The target is a bacterial HicB family protein.

Target sequence: MDKRQTAVQTDKYTYRVSYSEDDKEYVGLCAEFPSLSWLDASRDKAFAGIQTLVSEVVEDMRNTGEDIPEPLSLKKYSGKFMVHIPP

Starting minibinder: HNFNLSEEDKILFIRIARRYLYERASSKHQQKITEAIKNEDFEAVLELFVENARKQNLREIVFEFIEQLRKRGEEKFKEVIEYLEEVKKELQ

Folding the sequences together gives this model.
């Protein structure tokens, strides 16, 4: 049960996928880890791949005792809309 | 190169390296990285990191990786750190 709380945090990270003309593949990205990417010819695999990579990196950071970034989506917002999402 | 690392220290090296290996990596490079990590192949991981760092002039990433290695064990990683310092000097 306790491990699900950490895995839920990586599930709450902000992931995106877009097509790269330069690479001719889809690129999965994670806002909380801007240096990580996962490329695949399949959009679904690029999206799943970046999530797997982030999970592995978080596990490595846990094993090394490093602070793991808080998901952007869990930050409190103020006023009418979320203030942690700058356009 | 002989970096005088135990098998345990090679595994620790790979755990530290993972977050720096995929910086702007191509799909082909990405697959090689993933395979090398799965096989716990220290020499392949180091070679792939340096290859990408040179190709893309990733001086800041090399610096950050070196600092993390120092933090975890400067003495045990001394020889690989010295090698990476030389690689960093090539990058401007």
């Amino acid at each position: 049960m306790d491990k699900r709380q950490t895995a839920v945090q990586t599930d709450k990270y902000t992931y995106r996928v877009s097509y790269s003309e330069d690479d001719k593949e889809y690129v999965g990205l994670c806002a909380e880890f801007p240096s990580l990417s996962w490329l695949d010819a399949s959009r679904d695999k690029a999206f799943a791949g970046i999530q797997t990579l982030v999970s592995e990196v978080v596990e490595d950071m846990r094993n090394t005792g490093e602070d793991i970034p808080e998901p952007l989506s869990l930050k409190k917002y103020s006023g009418k809309f979320m203030v942690h999402i700058p356009p | 190169h002989n970096f005088n690392l135990s098998e345990e220290d090679k595994i620790l090296f790979i755990r530290i390296a993972r977050r720096y290996l995929y910086e702007r990596a191509s799909s082909k490079h990405q697959q090689k990285i993933t395979e090398a990590i799965k096989n716990e192949d220290f020499e392949a991981v180091l070679e792939l990191f340096v290859e990408n760092a040179r190709k893309q002039n990733l001086r800041e990433i090399v610096f950050e990786f070196i600092e993390q290695l120092r933090k975890r064990g400067e003495e045990k990683f001394k020889e690989v750190i010295e090698y990476l310092e030389e690689v960093k000097k090539e990058l401007q």

Every structure here is computed, and every outcome comes from comparing predicted interfaces rather than from measurement.

## Step 1: R19F/Q30I

The R19F/Q30I variant is predicted to bind far less tightly than the starting design, our incumbent. In the binder's first helix, Arg19 lies against the target's Val57 and forms a salt bridge with Glu66. In its second helix, Gln30 rests on the target's Trp38 and Leu39 and hydrogen-bonds to the Leu39 backbone. Neither replacement can make those polar links, and the variant finds no reliable placement. Either swap could be responsible.

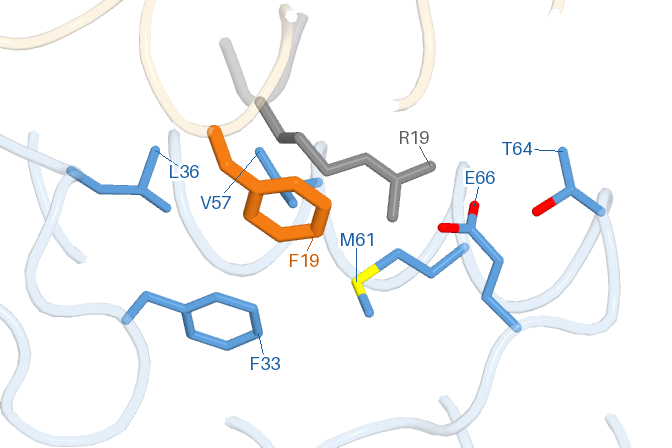
R19F near the target's Val57, Met61 and Glu66, with the old side chain gray, the new one orange and target residues blue. The close-ups each come from a single predicted structure, whose polar contacts are dashed; the text counts only contacts that most of the models share.

## Step 2: R72S

With R72S, the binder's modelled grip is about the same. Arg72, in the fourth helix, touches the target's Thr64 and hydrogen-bonds to its backbone. The short serine makes no lasting contact, while the binder's Arg19 picks up the target's Met61. Arg72 looks dispensable, but without a gain we keep the incumbent.

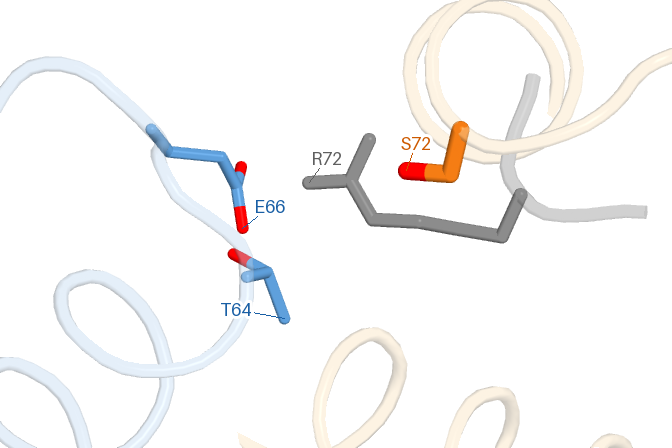
R72S beside the target's Thr64 and Glu66.

## Step 3: S27D/Q30N

The S27D/Q30N change seems to hurt predicted binding badly. Ser27, in the binder's second helix, hydrogen-bonds to the target's Glu25 and touches Leu39. Aspartate there may repel Glu25, and asparagine at 30, one carbon shorter than glutamine, may fall short of the Leu39 backbone. Both ideas are inferences, since the predicted docking is unreliable.

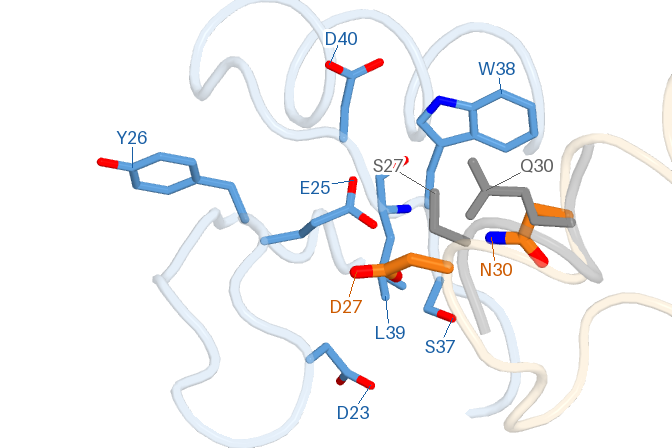
S27D/Q30N laid onto the earlier design's pose, near the target's Glu25, Trp38 and Leu39.

## Step 4: R19Y/Q30W

The R19Y/Q30W variant is expected to bind less tightly than the incumbent. Aromatic rings offer packing surface, but tyrosine lacks the charge that pairs with the target's Glu66, and tryptophan is much bulkier than the glutamine beside the target's Trp38. No convincing complex emerges, and we cannot divide the cost between the swaps.

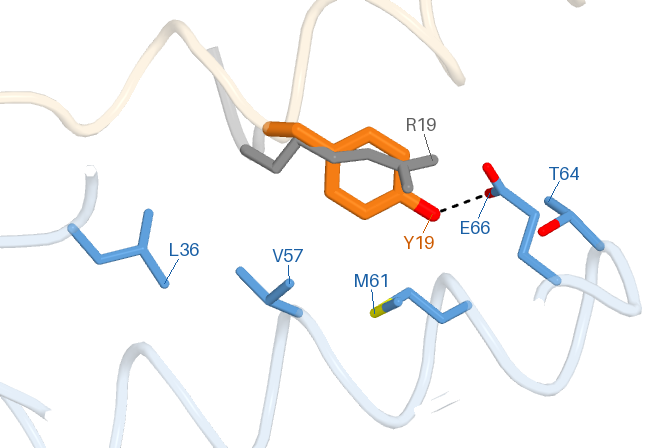
R19Y near the target's Val57, Met61 and Glu66.

## Step 5: R15E/Y22G

With R15E/Y22G, the computed grip is worse. Arg15, in the binder's first helix, forms a salt bridge with the target's Asp60, so glutamate would bring like charges together. Tyr22, in the following loop, nestles against the target's Trp38 and Leu53, and glycine removes that side chain entirely. Either loss might explain why the binder's position becomes uncertain.

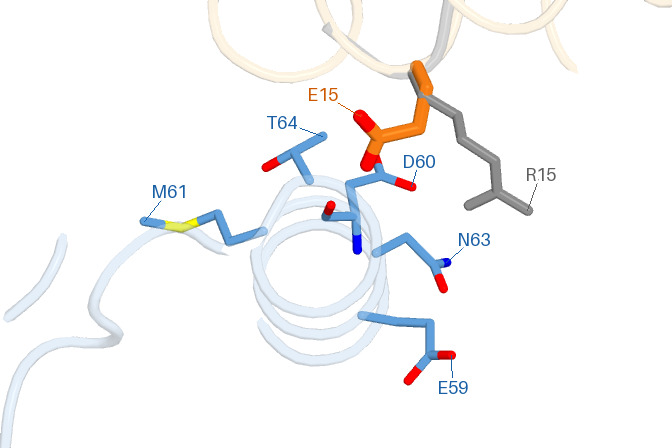
R15E laid onto the earlier design's pose, near the target's Glu59, Asp60 and Thr64.

## Step 6: Y22I/Q30G

The Y22I/Q30G change appears to weaken predicted binding. Both binder positions normally lean on the target's Trp38. Isoleucine remains hydrophobic but lacks tyrosine's broad ring, while glycine gives up glutamine's contacts and tends to destabilize a helix. With no trustworthy docking, we can only suspect that too little is left to cover Trp38.

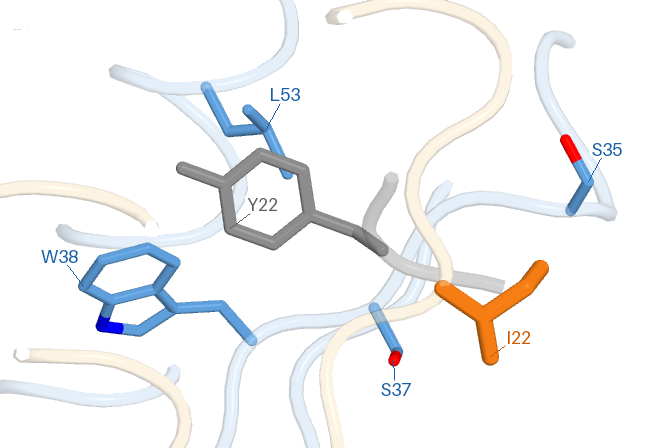
Y22I laid onto the earlier design's pose, near the target's Ser37, Trp38 and Leu53.

## Step 7: R15K

The R15K variant is predicted to bind about as tightly as the incumbent. Lysine keeps the positive charge and still lies against the target's Asp60, though the salt bridge goes. Meanwhile, the binder's Tyr22 and Arg24 gain backbone hydrogen bonds to the target's Ser37. Perhaps these compensate, or perhaps the bridge matters little. We keep arginine.

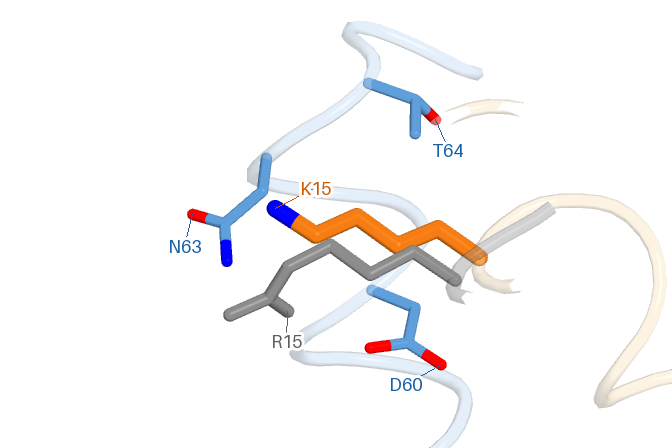
R15K beside the target's Asp60, Asn63 and Thr64.

## Step 8: E23L

With E23L, the modelled grip hardly changes. Glu23, in the binder's loop, only grazes the target's Ser35, whereas leucine settles against it. The binder's Leu12 also reaches the target's Thr64, Arg18 reaches Leu53, and Arg19 gains a backbone hydrogen bond to Ser35. However, Arg15 loses its salt bridge, and Arg18 stops packing against the target's Glu56 and Asp60. It looks like an even trade, and the incumbent stays.

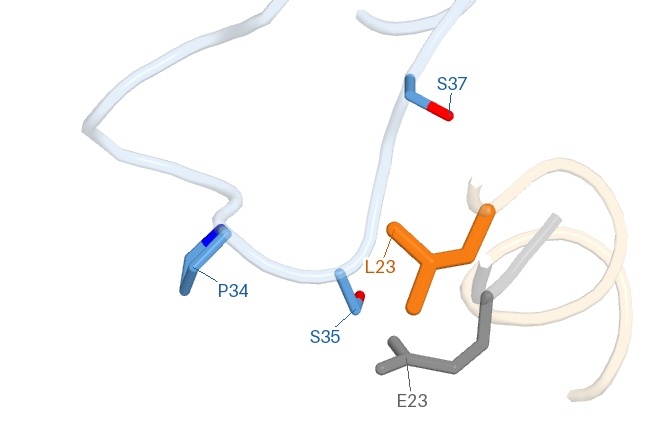
E23L beside the target's Pro34, Ser35 and Ser37.

## Step 9: Y22L/S27R

The Y22L/S27R change seems to hurt in the prediction. Leucine replaces the ring that meets the target's Trp38 and Leu53. Arginine could in principle pair with the target's Glu25, but it is much longer than the serine already bonded there. The complex is too uncertain to show such a pairing, or to tell us which swap costs more.

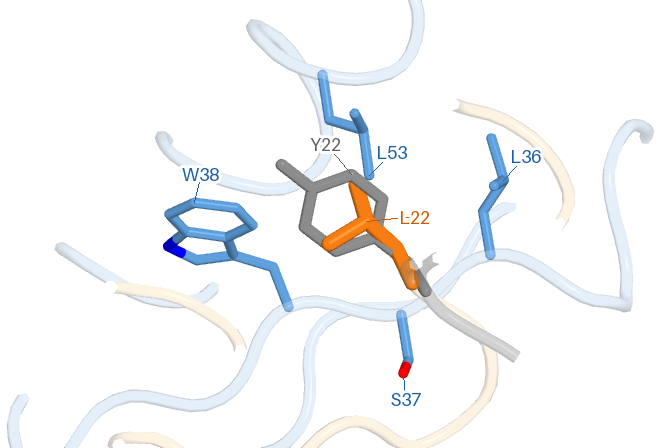
Y22L near the target's Leu36, Trp38 and Leu53.

## Step 10: E23S/R72Q

The E23S/R72Q variant is predicted to bind far more tightly, and it becomes the incumbent. Ser23 hydrogen-bonds to the backbone of the target's Ser35. Next door, Tyr22 gains hydrogen bonds to the target's Ser37, including one from backbone to backbone. The binder's Arg18 reaches the target's Leu53, although Ser27 slips off Leu39. Gln72 only brushes the target's Thr64 and Glu66.

A small polar residue at 23 may let the loop sit closer, and that is where the new hydrogen bonds appear. But neither swap is tested alone, so the credit belongs to the pair.

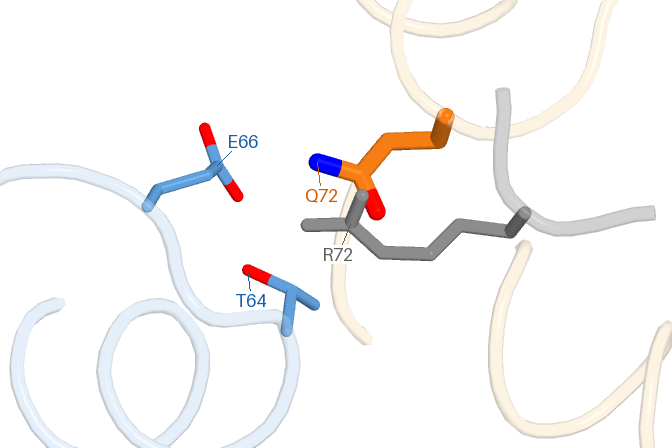
R72Q beside the target's Thr64 and Glu66.

## Step 11: Y22E

With Y22E, the predicted grip is far worse than the new incumbent's. Here we finally see position 22 changed alone. Glutamate could in principle keep the backbone bonds to the target's Ser37, but it offers a negative charge where Trp38 and Leu53 had an aromatic partner. The binder loses any dependable placement. Losing the ring is a plausible cause, consistent with the earlier variants carrying glycine, isoleucine or leucine here.

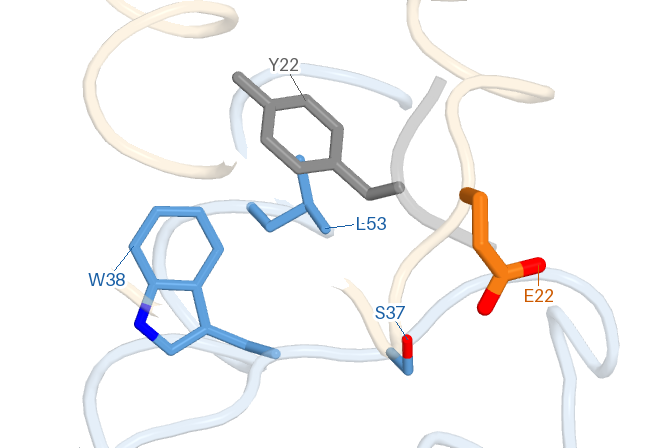
Y22E laid onto the earlier design's pose, near the target's Ser37, Trp38 and Leu53.

## Step 12: Q30W

The Q30W change seems to do great harm to computed binding. This time it has no companion swap to share the blame. Glutamine both fits against the target's Trp38 and Leu39 and bonds to the Leu39 backbone. Tryptophan probably cannot reproduce that arrangement, though the docking is too uncertain to confirm why.

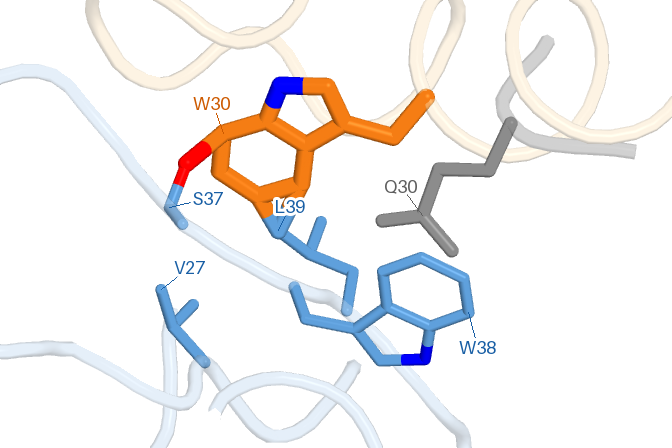
Q30W near the target's Ser37, Trp38 and Leu39.

## Step 13: A25E

The A25E variant is expected to bind about as tightly as the incumbent. Ala25, in the binder's loop, just skims the target's Ser37 and Leu39. Glutamate does the same and also brushes the target's Asp23. Notice that the binder's Ser23 loses its hydrogen bond to the target's Ser35 at no clear cost, so that bond alone may not explain the earlier gain. We keep alanine.

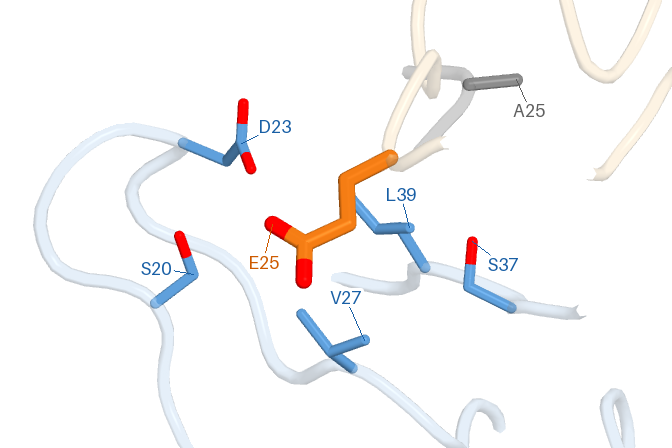
A25E near the target's Asp23, Ser37 and Leu39.

## Step 14: R24N/Q30L

With R24N/Q30L, the modelled grip is far worse. Leucine still packs against the target's Trp38 and Leu39, but the hydrogen bond to Leu39 is gone. In the loop, Arg24's backbone bond to the target's Ser37 gives way to one between Asn24 and Ser35. The binder's Tyr22 loses its backbone-to-backbone link with Ser37, and Arg18 leaves the target's Leu53. Hydrophobic contact at 30 may be insufficient, but the altered loop could also be responsible.

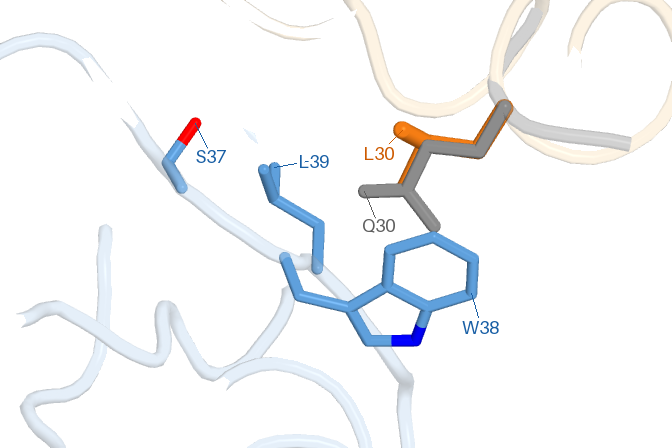
Q30L beside the target's Ser37, Trp38 and Leu39.

## Step 15: S23R/R24I

The S23R/R24I change appears to reduce predicted binding. Arg23 merely grazes the target's Ser35 and Ser37, without serine's hydrogen bond. Ile24 keeps the backbone bond to Ser37 and adds packing against the target's Ser37 and Leu39. Yet the binder's Tyr22 loses a hydrogen bond to Ser37, Gln30 stops packing on Leu39, and Arg18 loses Leu53. Together, the swaps seem to disturb more than they add.

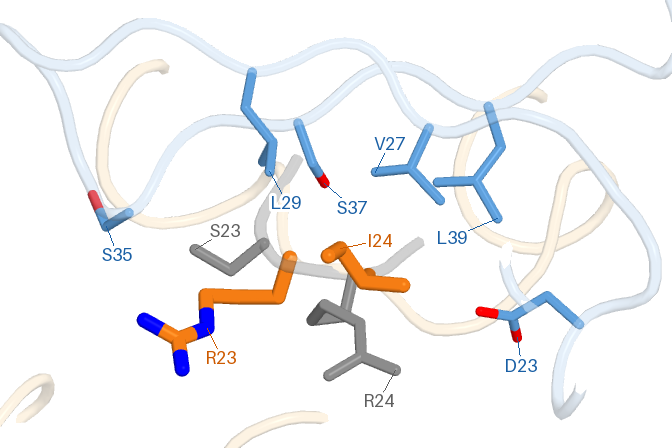
S23R/R24I near the target's Ser35, Ser37 and Leu39.

## Step 16: A25P

The A25P variant is predicted to bind more tightly, and it becomes the incumbent. Like alanine, proline makes only glancing contact with the target's Ser37 and Leu39, but the neighbouring Arg24 now rests against the target's Val27. Proline restricts the backbone, so it may hold the loop in a favorable shape. The contacts alone do not establish that.

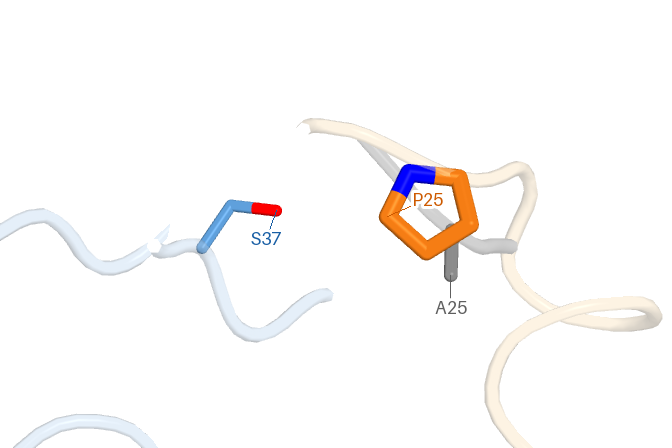
A25P beside the target's Ser37.

## What this target wants

The best design overall carries E23S/A25P/R72Q. It has a confidently modelled interface and is predicted to bind far better than the start.

Final sequence: HNFNLSEEDKILFIRIARRYLYSRPSSKHQQKITEAIKNEDFEAVLELFVENARKQNLREIVFEFIEQLRKQGEEKFKEVIEYLEEVKKELQ

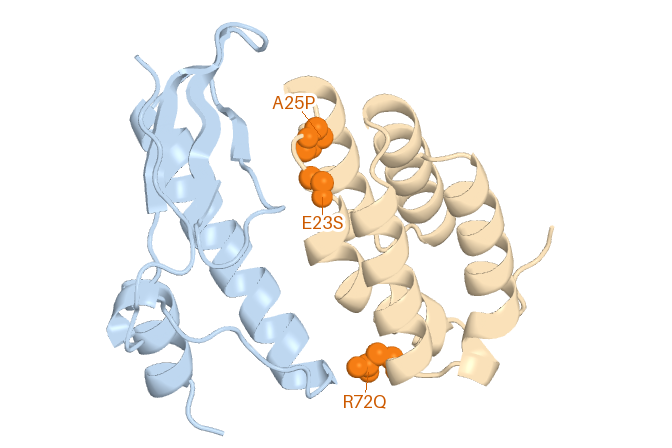
The whole final complex, with the target pale blue, the binder pale orange and side chains that differ from the start as orange spheres.

The predictions most clearly favor an aromatic tyrosine at binder position 22, against the target's Trp38 and Leu53, and glutamine at 30, which combines packing with a hydrogen bond to the Leu39 backbone. Every variant that replaces either fares worse.

Along the first helix, the modelled interface pairs long, positive side chains with the target's acids: Arg15 with Asp60, Arg18 with Glu56 and Asp60, and Arg19 with Glu66. Lysine is tolerated at 15, while 18 is never varied and 19 never alone.

In and just after the loop, the predictions favor small, polar Ser23 and rigid Pro25, with Arg24 bridging to the target's Asp23 and Ser27 bonding to the target's Glu25. In the fourth helix, Gln68 hydrogen-bonds to the target's Glu66 and Gln72 touches Thr64, so position 72 seems not to need arginine.

The predictions argue against a negative charge at 22 and tryptophan at 30. More tentatively, because the evidence comes from paired swaps, they discourage acids at 15 or 27, aromatics at 19, and loop changes that loosen Tyr22's hold on the target's Ser37.